The target was a glutaredoxin domain-containing protein from Paenibacillaceae.

Target sequence: MEIKNVVLYGADHCAACAEAIKFFQQEGIPYQYKDVGTAKEAFAEMLRLGGIATPFIVAGTHVYHSFDRQKLKEALKPHG

Starting antibody Fv, numbered sequentially along each chain: VH: QVQLQESGPGLVKPSETLSLTCTVSGFSRGFILYHWVRQAPGKGLEWLGVISNGGNTYYNTPFTSRLTISVDTSKNQFSLKLSSVTAADTAVYYCARTEDNVMAHWGQGTLVTVSS VL: EIVLTQSPDFQSVTPKEKVTITCRASQSVSNSLHWYQQKPDQSPKLLIKHASTLASGIPSRFSGSGSGTDFTLTINSLEAEDAATYYCQQSYQVPYTFGQGTKLEIK

In silico complex, binder last:
Amino acid sequence: MEIKNVVLYGADHCAACAEAIKFFQQEGIPYQYKDVGTAKEAFAEMLRLGGIATPFIVAGTHVYHSFDRQKLKEALKPHG
Amino acid sequence: QVQLQESGPGLVKPSETLSLTCTVSGFSRGFILYHWVRQAPGKGLEWLGVISNGGNTYYNTPFTSRLTISVDTSKNQFSLKLSSVTAADTAVYYCARTEDNVMAHWGQGTLVTVSS
Amino acid sequence: EIVLTQSPDFQSVTPKEKVTITCRASQSVSNSLHWYQQKPDQSPKLLIKHASTLASGIPSRFSGSGSGTDFTLTINSLEAEDAATYYCQQSYQVPYTFGQGTKLEIK
């Protein structure tokens, strides 16, 4: 399973967003960051996908309504 | 602990603009969603829209042309304006705040009657 | 838009009985389904969040179950103060929607 198409919807003053960014950087997972606090399009996009708080993480066809290190590690580990 | 209180005129004439304010006991830093919900007499709950503390909004489809939600963090307030009202807009209006991904905190509600 | 259909619309119940209220979603909402209690002339009060998690301060006689499209709110031993209207609400996608409500009255 490839680790592409990861999108993190986040905002300033969001400790769990910072933790998610740190996790993606430490694991070498490429991701796109979208700031829902400043970008109106990112905000609407998150809400249409079912996110109502940050961090909201989309990885392929799966969505995560919070940062859970263990769940994301399982979901995003390299194919093997 | 978190408290919300609606305020504004209880009577609005048809075709005019309904204007309400929700005062929140302190705006938190970080990303927080604030909602307007209404309930016509004897009817169910209807979600109107949402604003983030940063000012981004999303409105329920029937209201996109008439509804404006705004925020003033310096006053710990967010507001609702609904233009071109009719009797169908008579309702109790609630403000609410998201916590733990759910609308957990609600104001007491304020009745707005649209009448000549 | 996701339609939530509650059943029953109205129920007259005897204290200490077990009461179940159902909520059916027109499409999957995963576990993003919440329950509120509303007493006359009061604002809604959160009872159950995320299908099955009891909100802070809510008595343990309340419980929720289900996922996807079919959800149940249960009151295991009804108390007189539980007379109210109950609403389910989904936060899976905008626009957020509520069920039509279930009114419980005490015999």
């Amino acid at each position: 399973m490839e680790i592409k198409n990861v999108v993190l919807y986040g905002a300033d003053h969001c400790a769990a967003c910072a933790e998610a960014i740190k996790f993606f950087q430490q694991e070498g997972i490429p991701y796109q960051y979208k700031d829902v606090g400043t970008a109106k399009e990112a905000f609407a996009e998150m809400l249409r996908l079912g996110g109502i708080a940050t961090p909201f993480i989309v990885a392929g066809t799966h969505v995560y309504h919070s940062f859970d290190r263990q769940k994301l590690k399982e979901a995003l580990k390299p194919h093997g | 602990q978190v408290q919300l209180q609606e305020s504004g005129p209880g009577l609005v004439k048809p075709s005019e603009t309904l204007s309400l304010t929700c005062t929140v006991s302190g705006f938190s830093r970080g990303f927080i969603l604030y909602h307007w919900v209404r309930q016509a007499p004897g009817k169910g709950l209807e979600w109107l829209g949402v604003i983030s503390n940063g000012g981004n909004t999303y409105y329920n489809t029937p209201f996109t042309s008439r509804l404006t939600i705004s925020v003033d963090t310096s006053k710990n307030q967010f507001s609702l304006k609904l233009s071109s009202v009719t009797a169908a807009d008579t309702a109790v209006y609630y403000c609410a705040r998201t916590e733990d991904n759910v609308m957990a905190h609600w104001g007491q509600g304020t009745l707005v009657t649209v009448s000549s | 838009e996701i339609v939530l259909t509650q059943s029953p619309d109205f129920q007259s119940v005897t204290p200490k009985e077990k009461v179940t209220i159902t909520c059916r979603a027109s499409q999957s909402v995963s576990n993003s389904l919440h329950w509120y209690q509303q007493k006359p002339d009061q604002s809604p009060k959160l009872l159950i969040k995320h299908a099955s998690t009891l909100a802070s301060g809510i008595p343990s006689r309340f419980s929720g179950s289900g996922s996807g499209t079919d959800f149940t709110l249960t009151i295991n031993s009804l108390e007189a103060e539980d007379a109210a209207t109950y609403y389910c609400q989904q936060s899976y996608q905008v626009p957020y929607t509520f069920g039509q409500g279930t009114k419980l009255e005490i015999k």

All structures and binding effects described here were predicted by computation, and none was measured at the bench.

## Mutant 1

The heavy-chain swaps H:N56F and H:M103I, compared with the starting sequence, produced tighter predicted binding. In CDR-H2, H:Asn56 had hydrogen-bonded to the backbone of target Val36 and rested against Lys40 and Phe43 (target residues carry no prefix). Phenylalanine gave up that bond but also covered the loop residues Thr38 and Ala39, while H:Tyr58 lost Ala44. Neither side chain at H:103 held a steady target contact, so the broader ring was the likelier cause, although it was not tested alone. Both swaps entered the parent sequence.

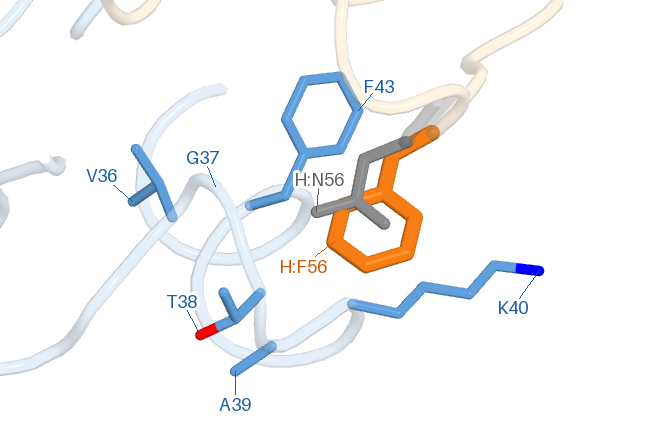
H:N56F beside target Val36 to Lys40 and Phe43, with the old side chain in gray, the new one in orange and target residues in blue. These views use one predicted model apiece and draw its polar contacts as dashes; some don't hold up in repeat predictions, and the text doesn't count them.

## Mutant 2

The swap modeled here was H:L33F, and it appeared to impair binding severely. In CDR-H1, H:Leu33 had touched Phe43 and Ile52, and the larger ring added Met46, Leu47 and Ala53. However, H:Phe31 shifted from Phe43 and Met46 toward Gly37, and H:Arg29 left His13. The ring may have fitted poorly among its neighbors despite its wider reach.

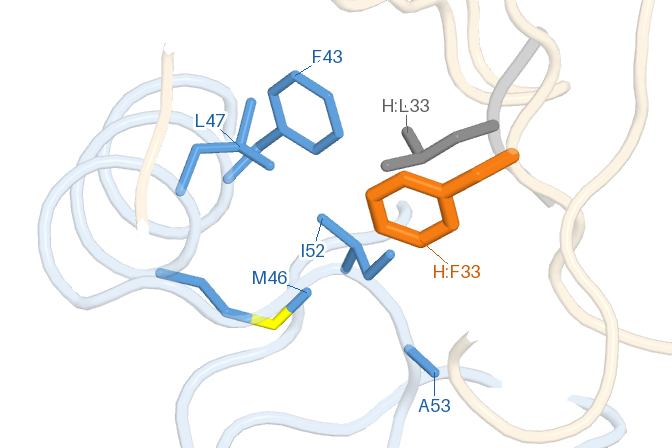
H:L33F among target Phe43, Met46, Leu47, Ile52 and Ala53.

## Mutant 3

Predicted affinity after H:F31V, H:N101P and the light-chain swap L:Y96L stood far below that of the parent sequence. H:Phe31 had spanned Val36, Phe43, Met46, Ala53 and Thr54, whereas valine reached only Ala11 and Val36. In CDR-H3, proline at H:101 traded Ile52 for His65, and in CDR-L3, leucine at L:96 lost the tyrosine's hold on Ile52. Uncovering so much nonpolar surface probably caused the drop.

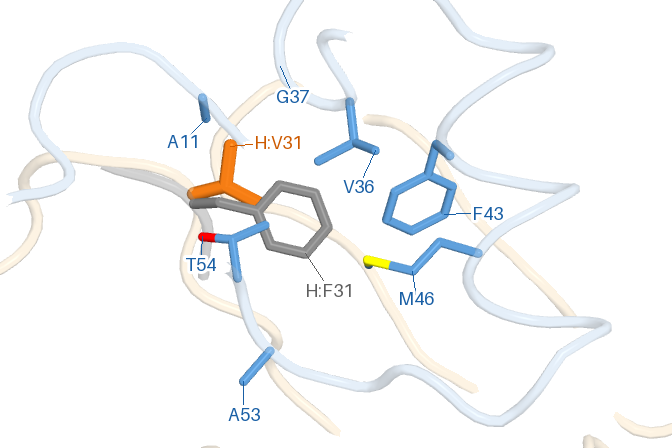
H:F31V with target Ala11, Val36, Phe43, Met46, Ala53 and Thr54.

## Mutant 4

Together, H:R29G, H:F31P and L:S32A produced much looser predicted binding than the parent sequence. H:Arg29 had hydrogen-bonded to His13, H:Phe31 had covered the hydrophobic patch around Met46, and L:Ser32 in CDR-L1 had grazed His65. The mutant could not be placed reliably on the target, so its contacts were unknown. Glycine and proline removed large side chains and may also have reshaped CDR-H1.

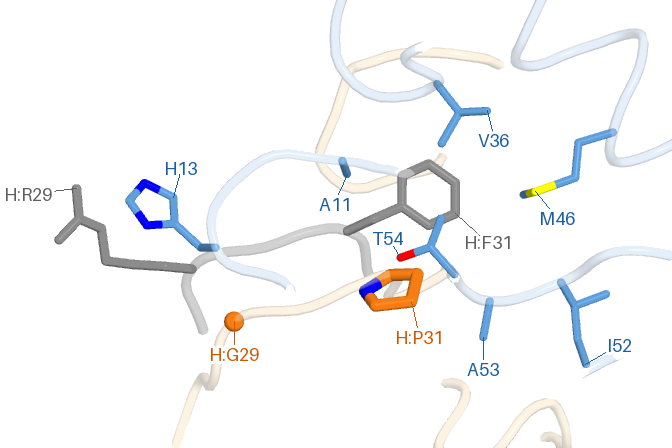
H:F31P and H:R29G laid onto the parent's pose, near target His13, Val36, Met46 and Thr54.

## Mutant 5

Modeled next was L:Y92R, which appeared to enhance binding to the target. This CDR-L3 position kept its backbone-to-backbone hydrogen bond with Gly50, and arginine added one to the backbone of Leu49. A long, flexible donor suits exposed loop carbonyls, which plausibly explained the gain. The swap joined the parent sequence.

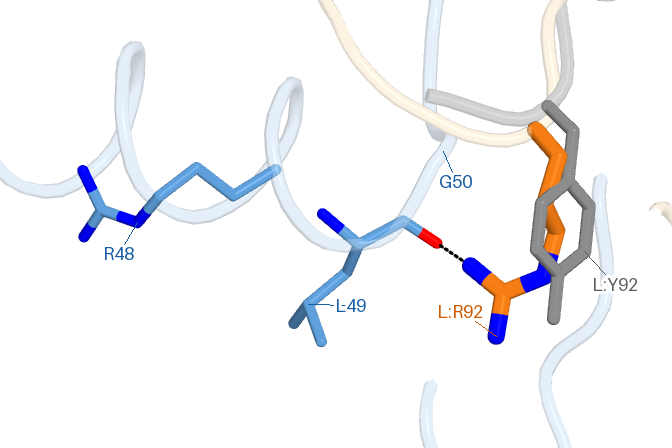
L:Y92R next to target Arg48, Leu49 and Gly50.

## Mutant 6

Computed affinity after H:F31G, H:F56P and H:N101S fell far below that of the parent sequence. Glycine at H:31 hydrogen-bonded to Thr54 through its backbone but offered none of the ring's packing. Proline at H:56 met Gly37, Thr38 and Phe43 while losing Ala39 and Lys40. Serine at H:101 kept the bond to the His65 backbone but left Ile52. The new polar contacts apparently could not repay the lost hydrophobic burial.

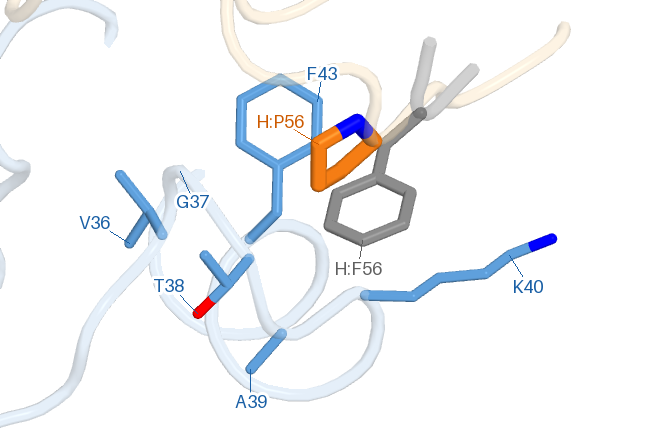
H:F56P against target Val36 to Lys40 and Phe43.

## Mutant 7

H:L33F, compared with a parent sequence that now carried L:Arg92, produced far looser modeled binding. As in mutant 2, the ring added Met46, Leu47 and Ala53, while H:Phe31 lost Phe43 and Met46 and H:Arg29 lost His13. A new hydrogen bond from H:Asn101 to the Ile52 backbone did not rescue it.

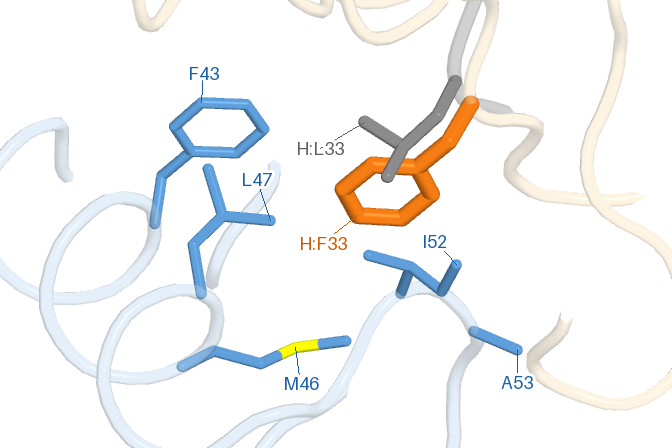
H:L33F with target Phe43, Met46, Leu47, Ile52 and Ala53.

## Mutant 8

This model combined H:R29Y, H:N101H and L:Q93L, which appeared to impair binding. Tyrosine at H:29 still lay against His13. Histidine at H:101 retained the bond to the His65 backbone but leaned on Ala53 instead of Ile52, and L:93 remained peripheral, brushing only Arg48. Reduced cover of Ile52 may have mattered, but the contacts gave no clear explanation.

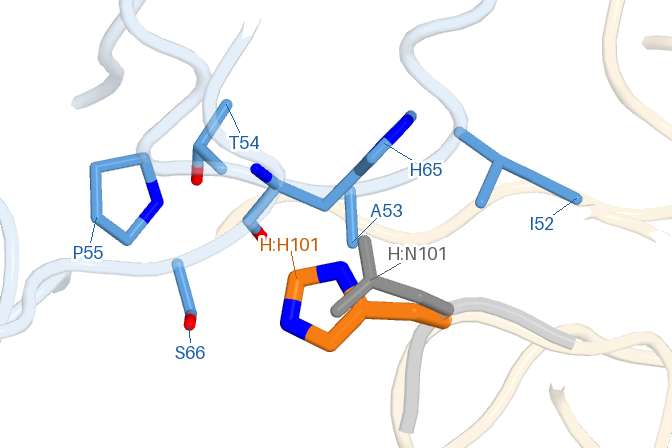
H:N101H near target Ile52, Ala53 and His65.

## Mutant 9

Expected affinity after H:F31L, H:L33F and H:N101G stood far below that of the parent sequence. The original residues had together covered Val36, Phe43, Met46 and Ile52 to Thr54, and had bonded to the His65 backbone. No dependable bound arrangement emerged for the mutant. H:L33F had already been harmful alone, so the cost of the other swaps could not be judged.

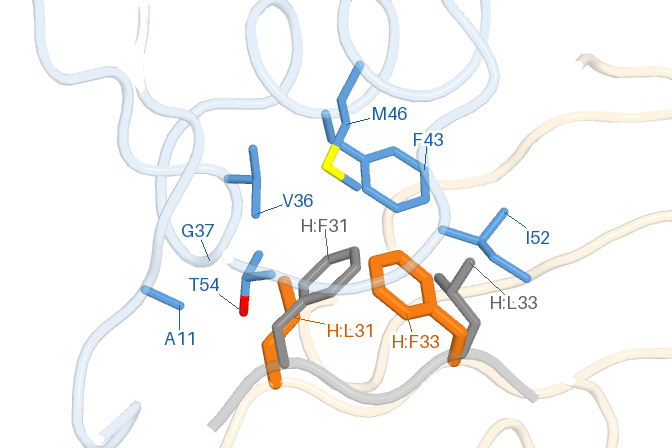
H:F31L and H:L33F with target Val36, Phe43, Met46 and Ile52.

## Mutant 10

H:R29H and L:Y96N, set against the parent sequence, gave much weaker predicted binding. H:Arg29 had rested on His13 and L:Tyr96 on Ile52, and neither replacement kept a lasting target contact. As in mutant 3, removing the ring at L:96 accompanied a large loss, suggesting that Ile52 favored an aromatic partner there, though neither mutant isolated the swap.

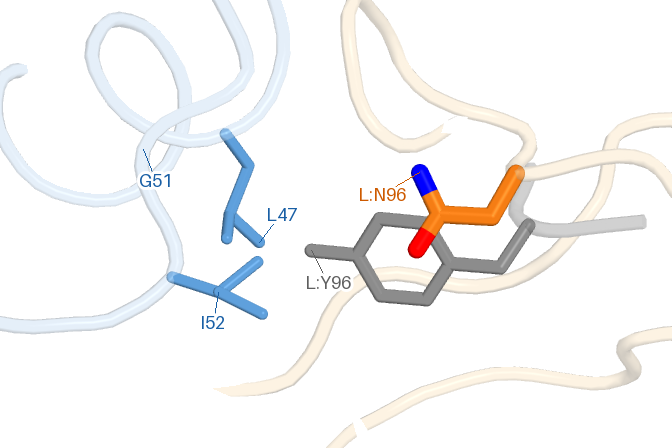
L:Y96N beside target Leu47, Gly51 and Ile52.

## Mutant 11

The swaps modeled here were H:L33F, L:S91N and L:Y96F, and they appeared to enhance binding. H:Phe33 kept leucine's contacts with Phe43 and Ile52 and added Met46, Ala53 and Thr54, this time without Leu47. That residue was covered by H:Val50 and by L:Phe96, which also reached Gly50 and retained Ile52. L:Asn91 only skimmed Ile52, where serine had packed, while H:His35 gained contact with it.

H:Phe31 and H:Arg29 lost the same contacts as in mutants 2 and 7, so those losses alone could not explain the earlier setbacks. Removing the L:96 hydroxyl may have let the new rings settle together around Ile52, but its effect was not separated from that of L:S91N. All three swaps entered the parent sequence.

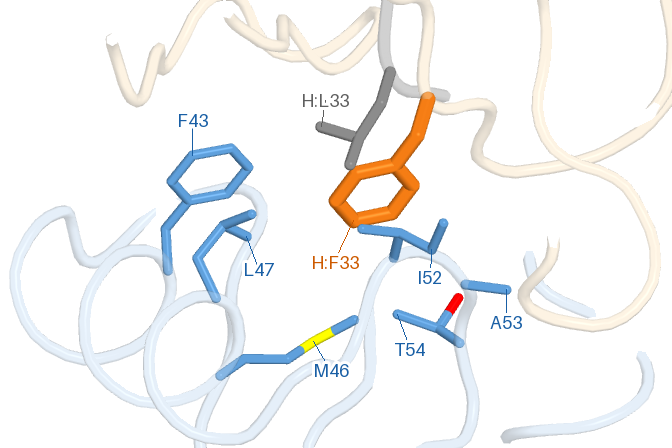
H:L33F among target Phe43, Met46, Leu47 and Ile52 to Thr54.

## Mutant 12

Predicted affinity after H:F31L and L:Q93D stood about level with that of the parent sequence. Leucine matched the remaining contacts of H:Phe31, with Ala11, Val36 and Gly37, and aspartate at L:93 stayed marginal, near Leu47 and Arg48. Elsewhere, hydrogen bonds formed to the backbones of His13 and Arg48, while H:Ser52 and H:Tyr58 lost packing. With H:Phe33 covering Phe43 and Met46, a ring at H:31 seemed less necessary. Neither swap was kept.

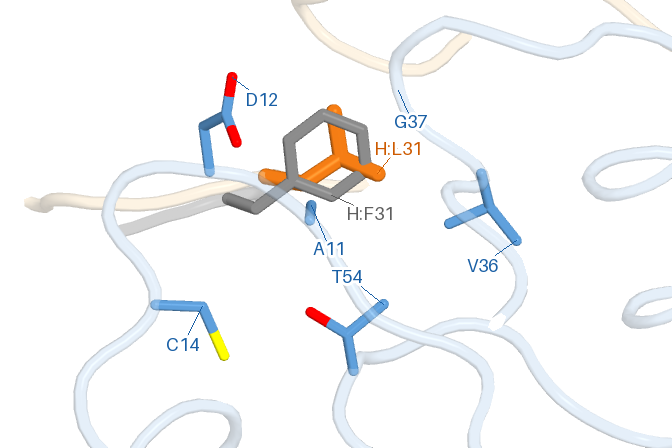
H:F31L near target Ala11, Val36 and Gly37.

## Mutant 13

H:G30T and H:F31I produced modeled binding roughly equivalent to that of the parent sequence. Where H:Gly30 had only brushed His13, threonine lay against His13 and Cys14 and hydrogen-bonded to the Asp12 backbone. Isoleucine at H:31 kept Ala11 and Gly37 but lost Val36, and H:Thr98 lost its bond to the Ile52 backbone. Gains and losses may have canceled, and the parent was retained.

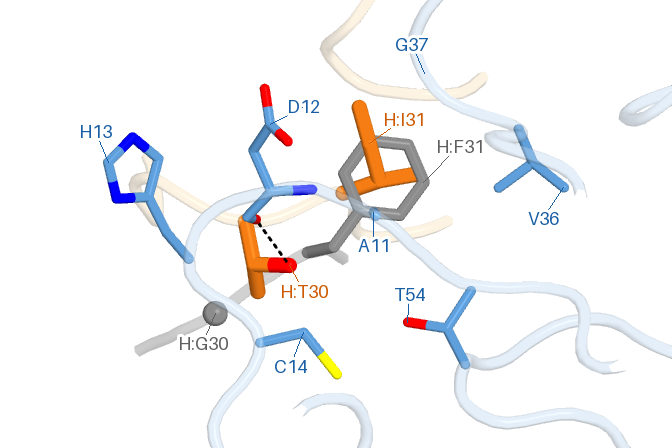
H:G30T and H:F31I with target Ala11 to Cys14, Val36 and Gly37.

## Mutant 14

Modeled together, H:F31M and H:F56L appeared to weaken binding. Methionine at H:31 held Ala11 but not Val36 or Gly37. Leucine at H:56 kept Lys40 and Phe43 but gave up Gly37 to Ala39. This agreed with mutant 1 in suggesting that the loop favored a broad ring, although either swap could have contributed.

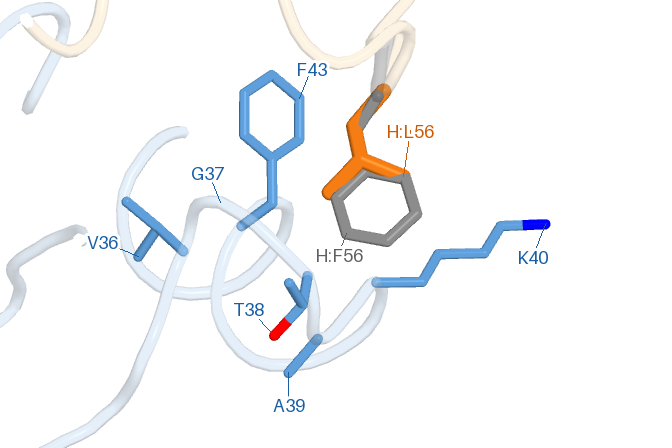
H:F56L beside target Val36 to Lys40 and Phe43.

## Mutant 15

Computed affinity after H:V102L stood below that of the parent sequence. Both side chains at this CDR-H3 position made only glancing contact with Ile52, yet L:Phe96 lost Leu47 and H:Tyr58 lost Ala44. The longer side chain may have disturbed the interface indirectly.

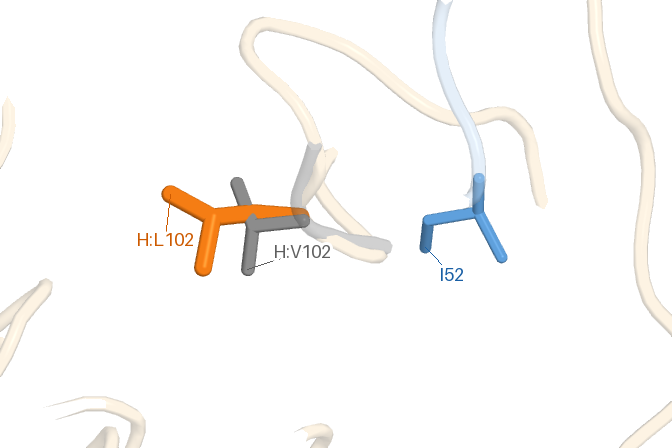
H:V102L near target Ile52.

## The resulting design

Mutant 11 was the best design overall, with a confidently modeled interface and far better predicted binding than the start. It carried H:L33F, H:N56F, H:M103I, L:S91N, L:Y92R and L:Y96F.

Final sequence: VH: QVQLQESGPGLVKPSETLSLTCTVSGFSRGFIFYHWVRQAPGKGLEWLGVISNGGFTYYNTPFTSRLTISVDTSKNQFSLKLSSVTAADTAVYYCARTEDNVIAHWGQGTLVTVSS VL: EIVLTQSPDFQSVTPKEKVTITCRASQSVSNSLHWYQQKPDQSPKLLIKHASTLASGIPSRFSGSGSGTDFTLTINSLEAEDAATYYCQQNRQVPFTFGQGTKLEIK

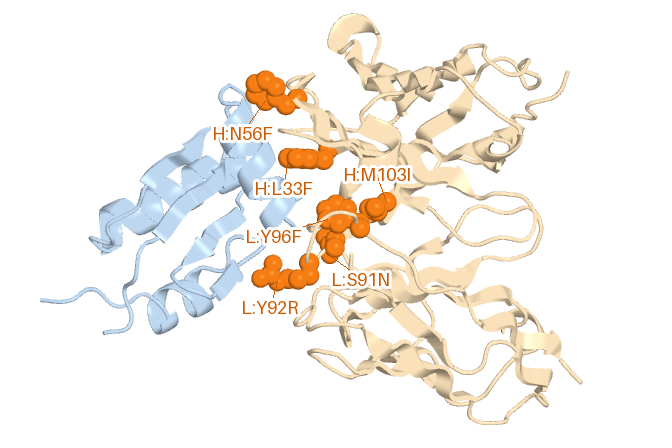
The whole final complex, with the target in pale blue, the binder in pale orange and side chains that differ from the start as orange spheres.

## What the predictions favored

The predictions favored aromatic cover of the target's hydrophobic Phe43, Met46, Leu47 and Ile52. H:Phe33 and L:Phe96 supplied it centrally, flanked by H:Phe56 along Gly37 to Lys40 and by H:Tyr58 and L:Val94 on Leu47 and Arg48. Phenylalanine at H:33 was favored only together with L:S91N and L:Y96F. In that setting, H:31 appeared to accept leucine or isoleucine as well as phenylalanine.

Polar side chains served mainly against the target backbone, with H:Thr98 bonding to Ile52 and H:Asn101 to Gly50, Ile52 and Ala53. Arginine at L:92 helped on its own, although its hydrogen bonds were not among the final design's contacts.

The predictions disfavored H:L33F alone and leucine at H:102. On the less direct evidence of combined swaps, they also argued against small residues or proline at H:31, replacing H:Asn101, and giving up the ring at H:56 or L:96.